The target is a YdhG-like domain-containing protein from Lactobacillaceae.

Target sequence: MAKFETLAAFLDSIPGPTNRQKLTDLIAWIPTQFPQLELRIAWNQPMFTDHGTFIIGFSAAKNHIAVAVEDFTLEHFRETISAAGYASTKRLFQMRWDQEWSQSLLKQLIAFNITDKQGVDAFWRKA

Starting nanobody, numbered sequentially along the chain: QVQLVESGGGLVQAGASLRLSCAASGSIRGGIIAVMGWYRQAPGKQRELVAAIIISSRSINYADSVKGRFTISRDRAKNMVYLQMNSLKPEDTAVYYCNFLPYDSTRQRRSWGQGTQVTVSS

A model of the two together, with the target as the first chain:
Amino acid sequence: MAKFETLAAFLDSIPGPTNRQKLTDLIAWIPTQFPQLELRIAWNQPMFTDHGTFIIGFSAAKNHIAVAVEDFTLEHFRETISAAGYASTKRLFQMRWDQEWSQSLLKQLIAFNITDKQGVDAFWRKA
Amino acid sequence: QVQLVESGGGLVQAGASLRLSCAASGSIRGGIIAVMGWYRQAPGKQRELVAAIIISSRSINYADSVKGRFTISRDRAKNMVYLQMNSLKPEDTAVYYCNFLPYDSTRQRRSWGQGTQVTVSS
């Protein structure tokens, strides 16, 4: 499995220029909406943090973008995610490459984690 | 390190227009600028998006509160970004900041300047 040290290396690994552009635009859009977020590569994928705590992360599969928001937030928004048309697993939800990503959903998830994790200093929530 | 200098702020009456400018100085390290944008912060409030250009897709994103009134543009040759602000309202009163986000940062640390004050009187 390739190791990505930079955002550019991660994005260059995405096969197909249309899919690469879609994820590139998504990753660029998030800090336009939430300028306090900092991007870093962690767990071999782009992850956005606020004051050092994880907020949202993205990885790429053959057929979809996988989105991580932590189990707590995923469960809280499971019905909203389903209503937006996205399948979910226990730990992730999936935005197929042929789907439009929902700005409204992503704003809700990010805003929720920013607010709920204001007092969290660790990277992850405590289990 | 890129330095950003905002200018064009001032005190105006409601309904007036202003044009903000942002000049980039310093070197842009081998990277492609991903986003050019304007943000604002009113006293006691969080910094919020006003307008941004996603360079790769040429998408432009506006805050709902400024759509139809504000226009972001860029001059690629001069490394400038502008914000045309029409039909100004007292609610637009804030310090306005520009920011550029490069693609190739493994650690995106936004560097904010002093900003430019816009004050809109009723």

All structures and binding outcomes here come from computation, and none has been measured.

## Variant 1: Arg109Lys

With Arg109Lys in the nanobody's CDR3, predicted binding is essentially unchanged. The arginine only grazes the target's Glu38, and lysine does the same. Both are long and positively charged, so an exchange at such a marginal contact probably costs little. The starting design stays in place.

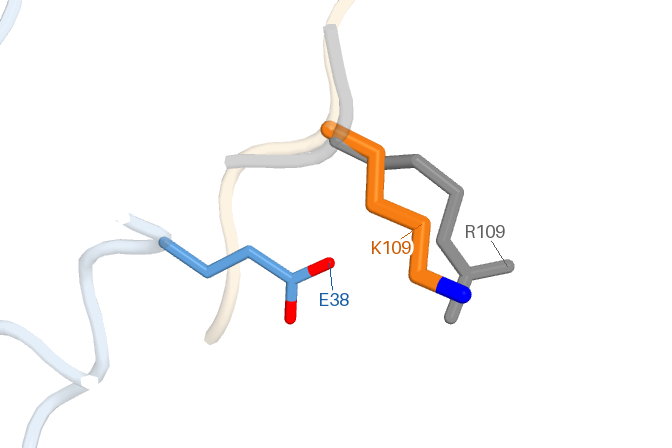
Arg109Lys beside Glu38, with the old side chain in gray, the new one in orange and the target in blue. Here and below, any dashes link polar atoms that lie close in one sampled model; the description keeps to bonds found in a majority of the models.

## Variant 2: Val35Ile and Gln108Arg

Combining Val35Ile in CDR1 with Gln108Arg in CDR3 reduces predicted binding. Val35 rests against Ala28 and Thr32 on a target helix, while Gln108 lies against the target's strand residue Leu39. The variant cannot be placed reliably, so its contacts are unknown. Isoleucine may crowd the helix, or arginine may sit badly near the target's positive Arg40. Neither mutation is kept.

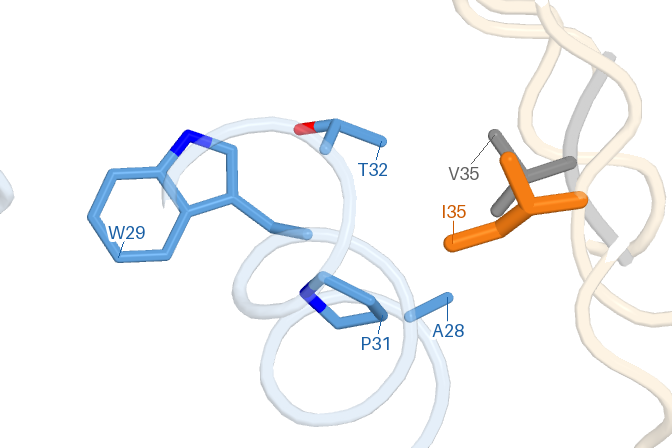
Val35Ile with the target's Ala28, Trp29, Pro31 and Thr32.

## Variant 3: Ser56Leu and Arg110Ile

Ser56Leu in CDR2 and Arg110Ile in CDR3 make the nanobody less likely to bind, by the model. Ser56 hydrogen-bonds to the target's Gln21 and Asp25, which a leucine side chain cannot do, and Arg110 leans on the target's Pro35. No dependable binding position emerges. Losing the serine hydroxyl is a plausible cause, though either change could contribute, and both are dropped.

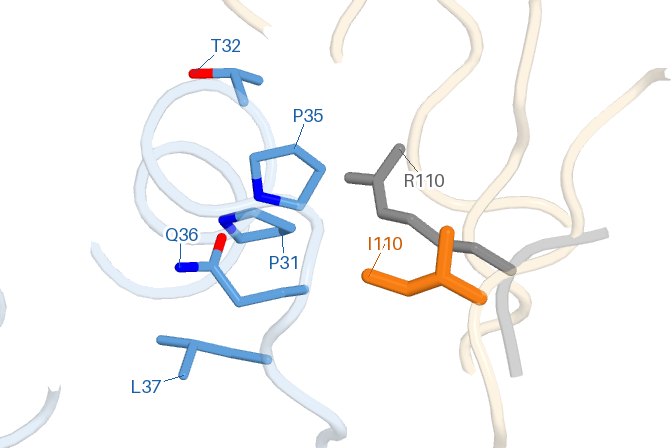
Arg110Ile near the target's Pro31, Thr32 and Pro35.

## Variant 4: Ser57Arg and Arg110Phe

The modelled interface deteriorates with Ser57Arg in CDR2 and Arg110Phe in CDR3. Ser57 is just within reach of the target's Gln21 and Asp25, and Arg110 contacts its Pro35. In principle arginine could pair with the aspartate and phenylalanine could stack on the proline, but the complex is too uncertain to show either. The starting design remains the best so far.

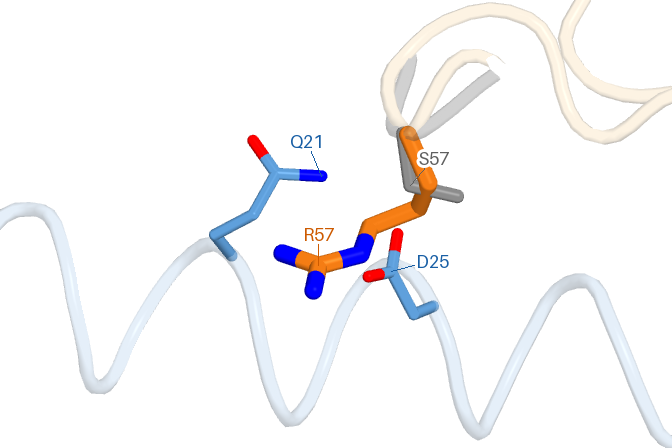
Ser57Arg near the target's Gln21 and Asp25, with the variant overlaid on the earlier design's pose.

## Variant 5: Ser105Asn

The CDR3 mutation Ser105Asn improves predicted binding. Serine and asparagine each only brush the target's Leu7, so the direct contacts do not explain the gain. Asparagine may influence the shape of the loop, though that is conjecture. This variant becomes the best design so far, and Asn105 is carried forward.

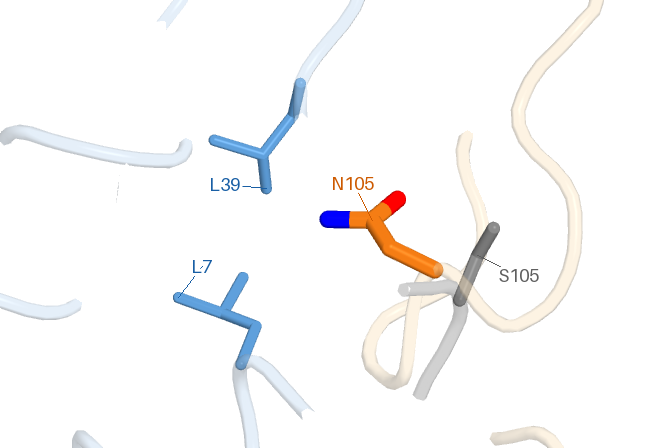
Ser105Asn beside the target's Leu7 and Leu39.

## Variant 6: Ser56Thr and Asp104Asn

Predicted binding is reduced by Ser56Thr in CDR2 together with Asp104Asn in CDR3. Threonine retains the hydroxyl available for bonding to the target's Gln21 and Asp25, but adds a methyl group that could hinder the approach. Asp104, which hardly reaches the target's Thr6, loses its charge. With no trustworthy placement, the effects cannot be separated, and the pair is discarded.

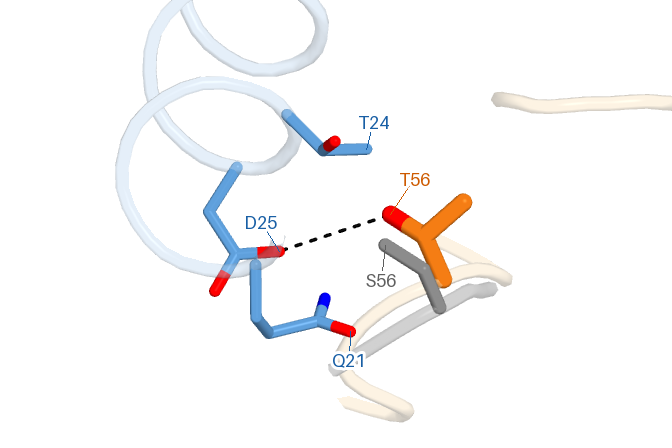
Ser56Thr with the target's Gln21, Thr24 and Asp25.

## Variant 7: Val35Phe and Ile54Gly

With Val35Phe in CDR1 and Ile54Gly in CDR2, the nanobody is far less likely to bind, by the model. Both original residues meet the same target helix, Val35 at Ala28 and Thr32, and Ile54 at Ala28 and Trp29. The variant finds no convincing position. A bulky ring at one site and a missing side chain at the other probably spoil this hydrophobic fit, and neither is retained.

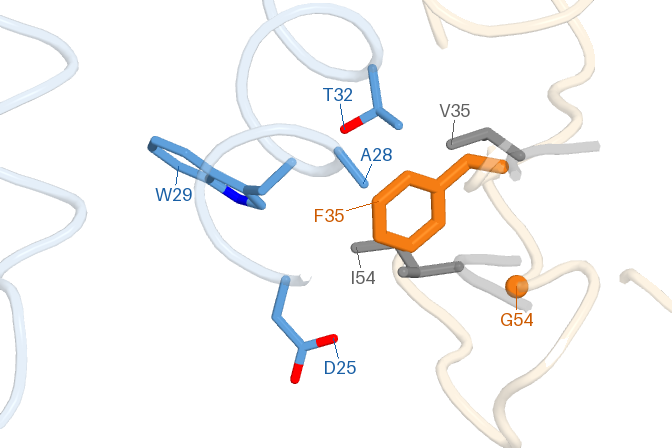
Val35Phe and Ile54Gly by the target's Ala28, Trp29 and Thr32, with the variant overlaid on the earlier design's pose.

## Variant 8: Gln108Asn

On its own, Gln108Asn in CDR3 reduces predicted binding. Glutamine lies against the target's Leu39, whereas the asparagine variant has no reliable docked arrangement. The amide is preserved and the side chain is one methylene shorter, which suggests that reach matters along this target strand. Gln108 stays.

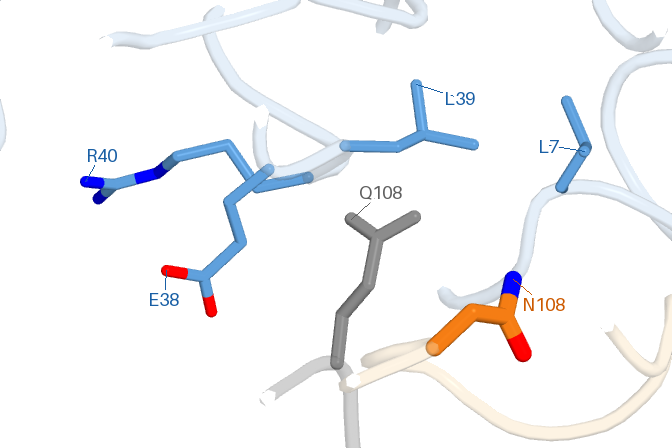
Gln108Asn next to the target's Glu38, Leu39 and Arg40.

## Variant 9: Ser57Lys and Asn105Leu

Ser57Lys in CDR2 and Asn105Leu in CDR3 make the modelled interface deteriorate sharply. In the best design so far, Ser57 hydrogen-bonds to the target's Asp25 and Asn105 skims its Leu7. Lysine and leucine look like sensible partners for those residues, yet the model cannot settle on a complex. They may be too large for the available space. Both are set aside.

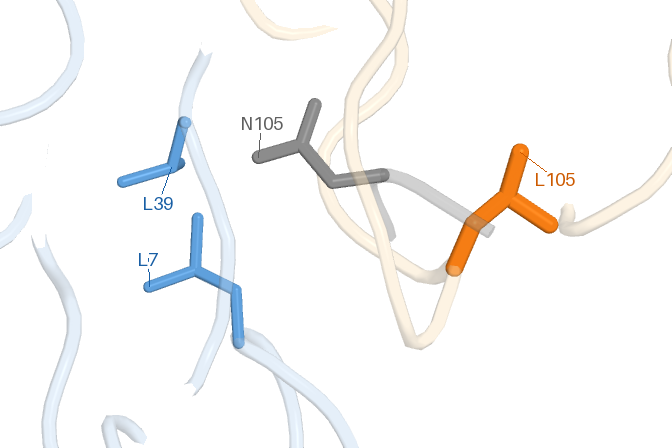
Asn105Leu near the target's Leu7 and Leu39.

## Variant 10: Ser56Asn and Ser57Gly

Changing neighbouring CDR2 residues, Ser56Asn and Ser57Gly, greatly reduces predicted binding. Both serines hydrogen-bond to the target's Asp25, and Ser56 also bonds to its Gln21. The variant's position is unresolved. Asparagine puts its polar group farther out, while glycine removes a hydroxyl and loosens the backbone, so together they probably disrupt this polar attachment. The serines remain.

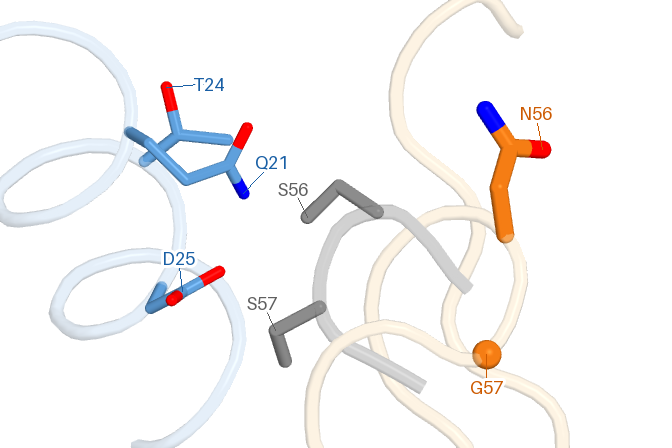
Ser56Asn and Ser57Gly with the target's Gln21, Thr24 and Asp25.

## Variant 11: Asp104Thr

Asp104Thr in CDR3 leaves the nanobody less likely to bind, by the model. The aspartate has only a glancing contact with the target's Thr6, and the variant cannot be positioned with confidence, so contacts offer little explanation. The earlier Asp104Asn pairing also removed this carboxylate, which may help shape the loop. Asp104 is kept.

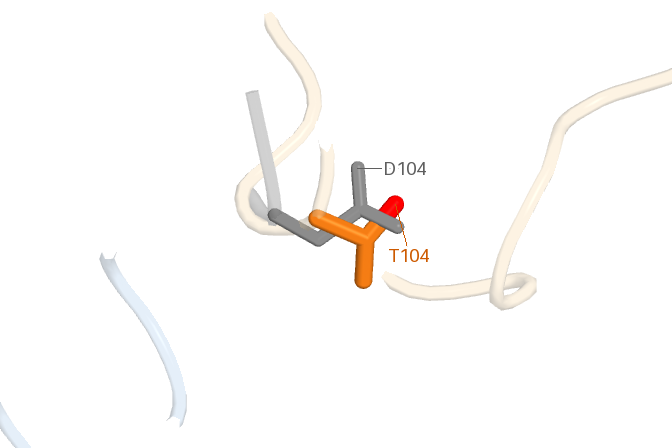
Asp104Thr, with no target residue close enough to be drawn.

## Variant 12: Asn61Gly and Arg110Asn

Predicted binding falls steeply with Asn61Gly in CDR2 and Arg110Asn in CDR3. In the best design so far, Asn61 hydrogen-bonds to the target's Trp29, while Arg110 rests on its Pro35 and bonds to the backbone of Pro31 and Pro35. Glycine has no side chain to offer, and asparagine lacks arginine's reach. No credible complex shows which change matters more, and neither goes forward.

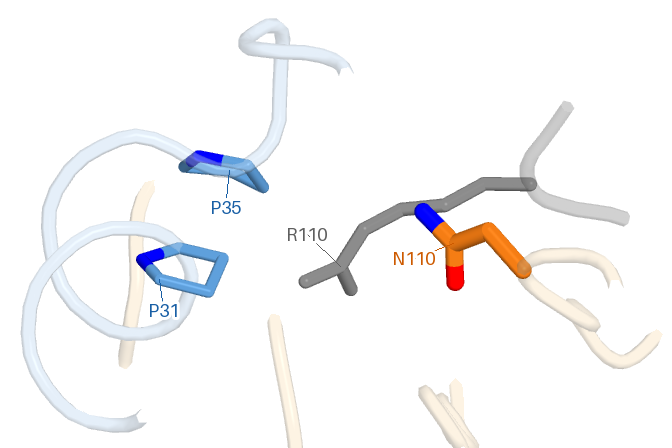
Arg110Asn near the target's Pro31 and Pro35, with the variant overlaid on the earlier design's pose.

## Variant 13: Tyr103Phe and Asn105Val

The modelled interface improves with Tyr103Phe and Asn105Val, both in CDR3. Tyr103 lay against the target's Ala8 and Leu11. Phe103 instead contacts its Leu7, Ile27 and Ala28, and makes a main-chain hydrogen bond with Ala8. Val105 remains peripheral, brushing the target's Glu5, Thr6 and Leu7, and the nanobody's Asn61 loses its bond to Trp29.

Removing the hydroxyl may let the ring settle among these nonpolar helix residues, although valine could share the credit. Both mutations enter the best design so far.

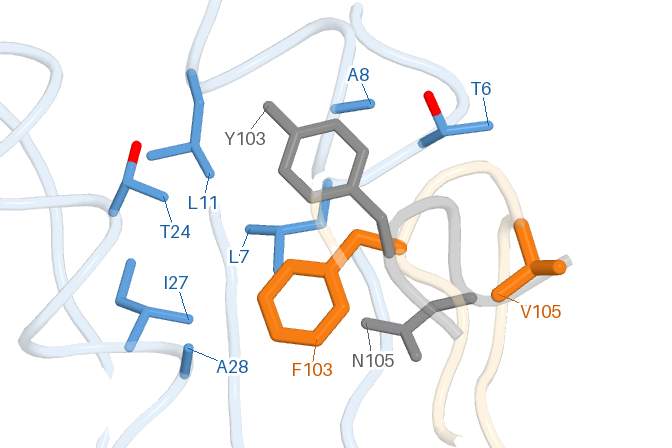
Tyr103Phe and Asn105Val among the target's Leu7, Ala8, Leu11, Ile27 and Ala28.

## Variant 14: Ile33Phe and Arg110Gly

Ile33Phe in CDR1 and Arg110Gly in CDR3 improve predicted binding. Ile33 touched the target's Leu11 and Thr24, but Phe33 has no consistent partner. Gly110 gives up arginine's contacts with the target's Pro31 and Pro35, and hydrogen-bonds through its backbone to Glu38.

Elsewhere, the nanobody's Ile54 gains contact with Asp25, and its Ser56 bonds to Gln21 and Asp25. Its Ser57, Leu101 and Phe103 lose contact with Asp25, Pro31 and Ile27, respectively. Glycine may let CDR3 lie closer to the target strand, but its effect is not isolated from that of Phe33. The pair is carried forward.

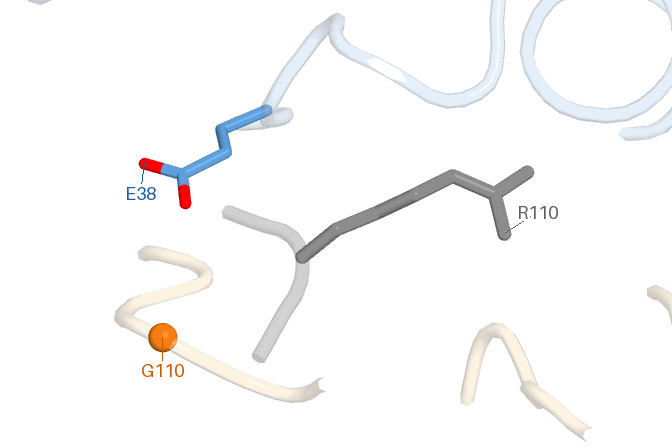
Arg110Gly beside the target's Glu38, with the old binder overlaid on the new pose.

## Variant 15: Ile55Ser and Gly110His

By the model, Ile55Ser in CDR2 with Gly110His in CDR3 makes binding much less likely. Neither residue at position 55 holds a stable target contact. His110 meets the target's Pro31 and Pro35 in place of glycine's backbone bond to Glu38.

The nanobody's Arg107 gains a salt bridge to Glu38 and its Leu101 moves from Leu7 to Pro31, while its Ser56 loses the bonds to Gln21 and Asp25. Restoring a side chain at 110 may displace the loop, or Ile55 may support CDR2 from within. Both mutations are dropped.

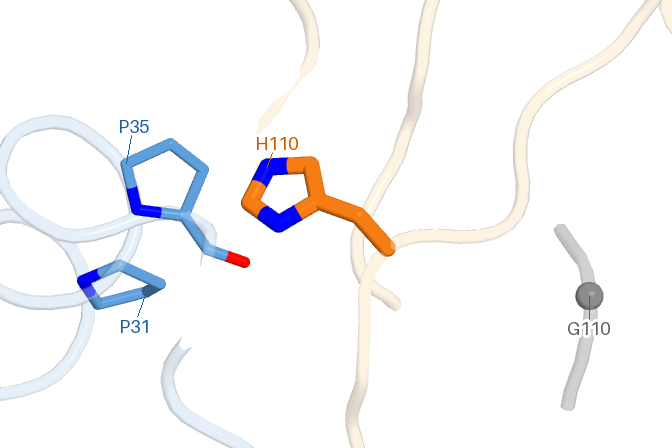
Gly110His against the target's Pro31 and Pro35, with the old binder overlaid on the new pose.

## Variant 16: Val105Asn and Arg107Lys

The CDR3 mutations Val105Asn and Arg107Lys greatly reduce predicted binding. In the best design so far, Val105 lies against the target's Leu7 and shares a main-chain hydrogen bond with it. Asn105 bonds to the backbone of Glu5 instead. Arg107 rested on the target's Arg40 despite their like charges, and Lys107 finds no lasting partner.

The whole nanobody shifts: Phe33 reaches the target's Leu7, Ala8 and Leu11, while Val35, Tyr39 and Ile54 lose contacts along the helix at Ala28, Thr32 and Asp25. Asparagine helped earlier, relative to serine, so its value probably depends on context. Val105 and Arg107 stay.

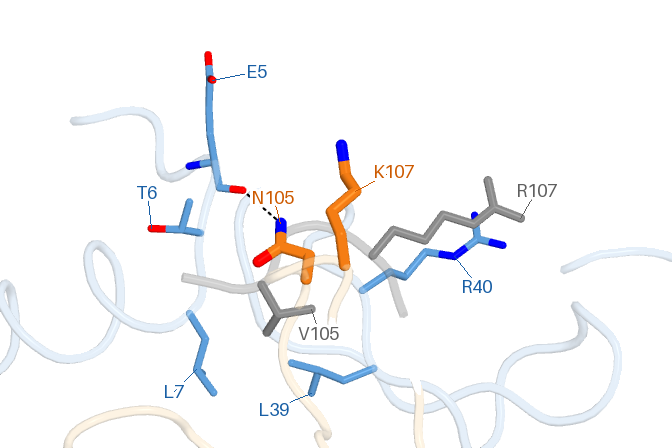
Val105Asn and Arg107Lys with the target's Glu5, Leu7 and Arg40.

## Variant 17: Ala34Leu and Arg107Ile

With Ala34Leu in CDR1 and Arg107Ile in CDR3, the modelled interface deteriorates badly. Leu34 presses on the target's Ala28, which alanine scarcely reached, and Ile107 keeps the Arg40 contact without the like charge. The nanobody's Val35 also gains contact with Thr32, and its Ser56 a bond to Gln21.

However, its Tyr39, Ile54 and Leu101 lose their contacts with the target's Thr32, Asp25 and Leu7. Local gains seem to come at the expense of the overall fit, and neither mutation is adopted.

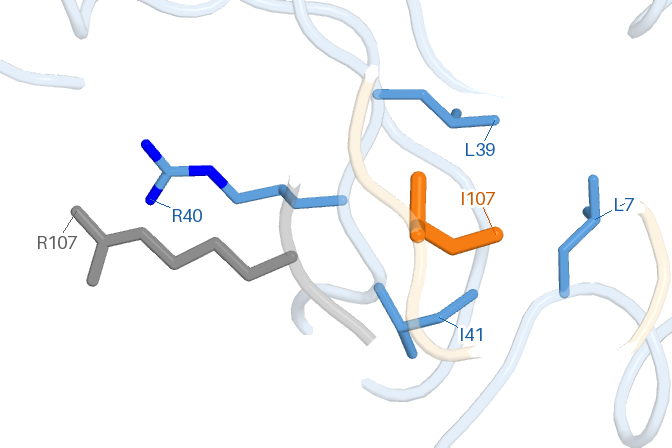
Arg107Ile near the target's Leu39, Arg40 and Ile41, with the old binder overlaid on the new pose.

## Variant 18: Arg107Lys and Gln108Asn

Predicted binding is much reduced by Arg107Lys and Gln108Asn in CDR3. Lys107 sits against the target's Arg40 much as arginine did. Asn108 keeps the main-chain bond to the target's Leu39, but loses glutamine's additional bond to that backbone and its packing against Glu38 and Leu39.

The nanobody's Leu101 moves from Leu7 to Leu39, and its Tyr39 and Ile54 part from Thr32 and Asp25. Since Gln108Asn was also unfavorable alone, the shorter amide probably contributes. The pair is not kept.

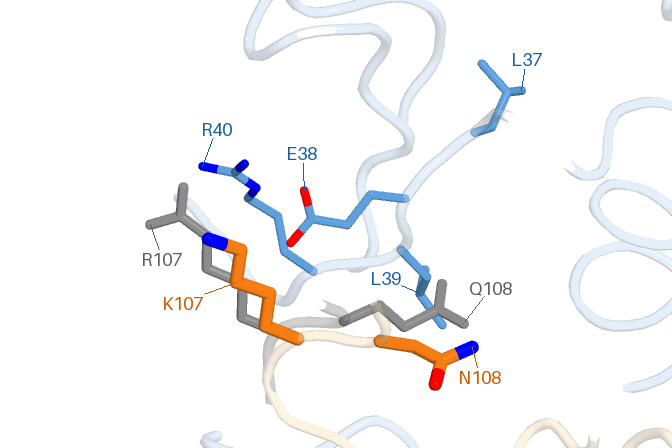
Gln108Asn and Arg107Lys along the target's Leu37, Glu38, Leu39 and Arg40.

## What the target favors

The best design overall is variant 14, which differs from the start by Ile33Phe, Tyr103Phe, Ser105Val and Arg110Gly. Its predicted binding is greatly improved, though the modelled interface is only moderately certain.

Final sequence: QVQLVESGGGLVQAGASLRLSCAASGSIRGGIFAVMGWYRQAPGKQRELVAAIIISSRSINYADSVKGRFTISRDRAKNMVYLQMNSLKPEDTAVYYCNFLPFDVTRQRGSWGQGTQVTVSS

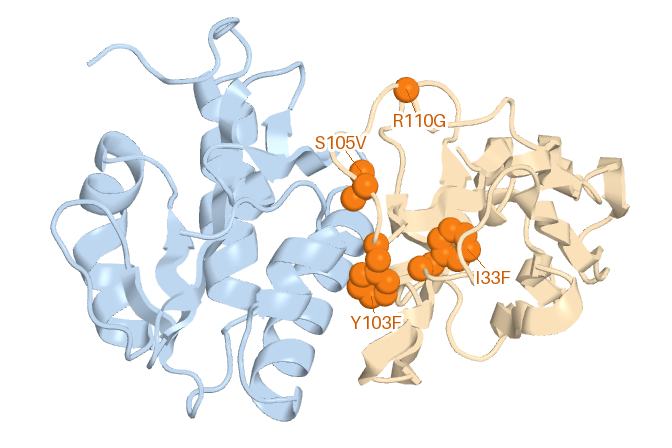
The final complex, with the target in pale blue, the nanobody in pale orange and the side chains that differ from the start as orange spheres.

The predictions favor a CDR3 that combines hydrophobic packing with backbone hydrogen bonds. The nanobody's Leu101, Phe103 and Val105 gather around the target's Leu7, with the aromatic ring also covering Ala8, Leu11 and Thr24. Its Thr106, Gln108 and Gly110 bond along the target strand at Ile41, Leu39 and Glu38. The preference is for glutamine's reach at 108, aspartate at 104 and apparently glycine at 110. Arginine at 107 is worth retaining despite the nearby target Arg40, although it was only replaced in paired mutations.

On the target helix from Gln21 to Thr32, the predictions favor modest hydrophobic side chains at nanobody positions 35 and 54, and a small polar serine at 56 facing Gln21 and Asp25. The framework completes the interface, with Tyr39 and Leu49 on the target's Thr32, and Tyr39 and Trp112 on its Pro35.

The changes to avoid, by the model, are shortening Gln108 and replacing Asp104 with threonine. Paired mutations also argue, less directly, against enlarging residues 34, 35, 56 or 57, stripping the side chain from Ile54, or gaining a local contact at the cost of the fit across both helix and strand.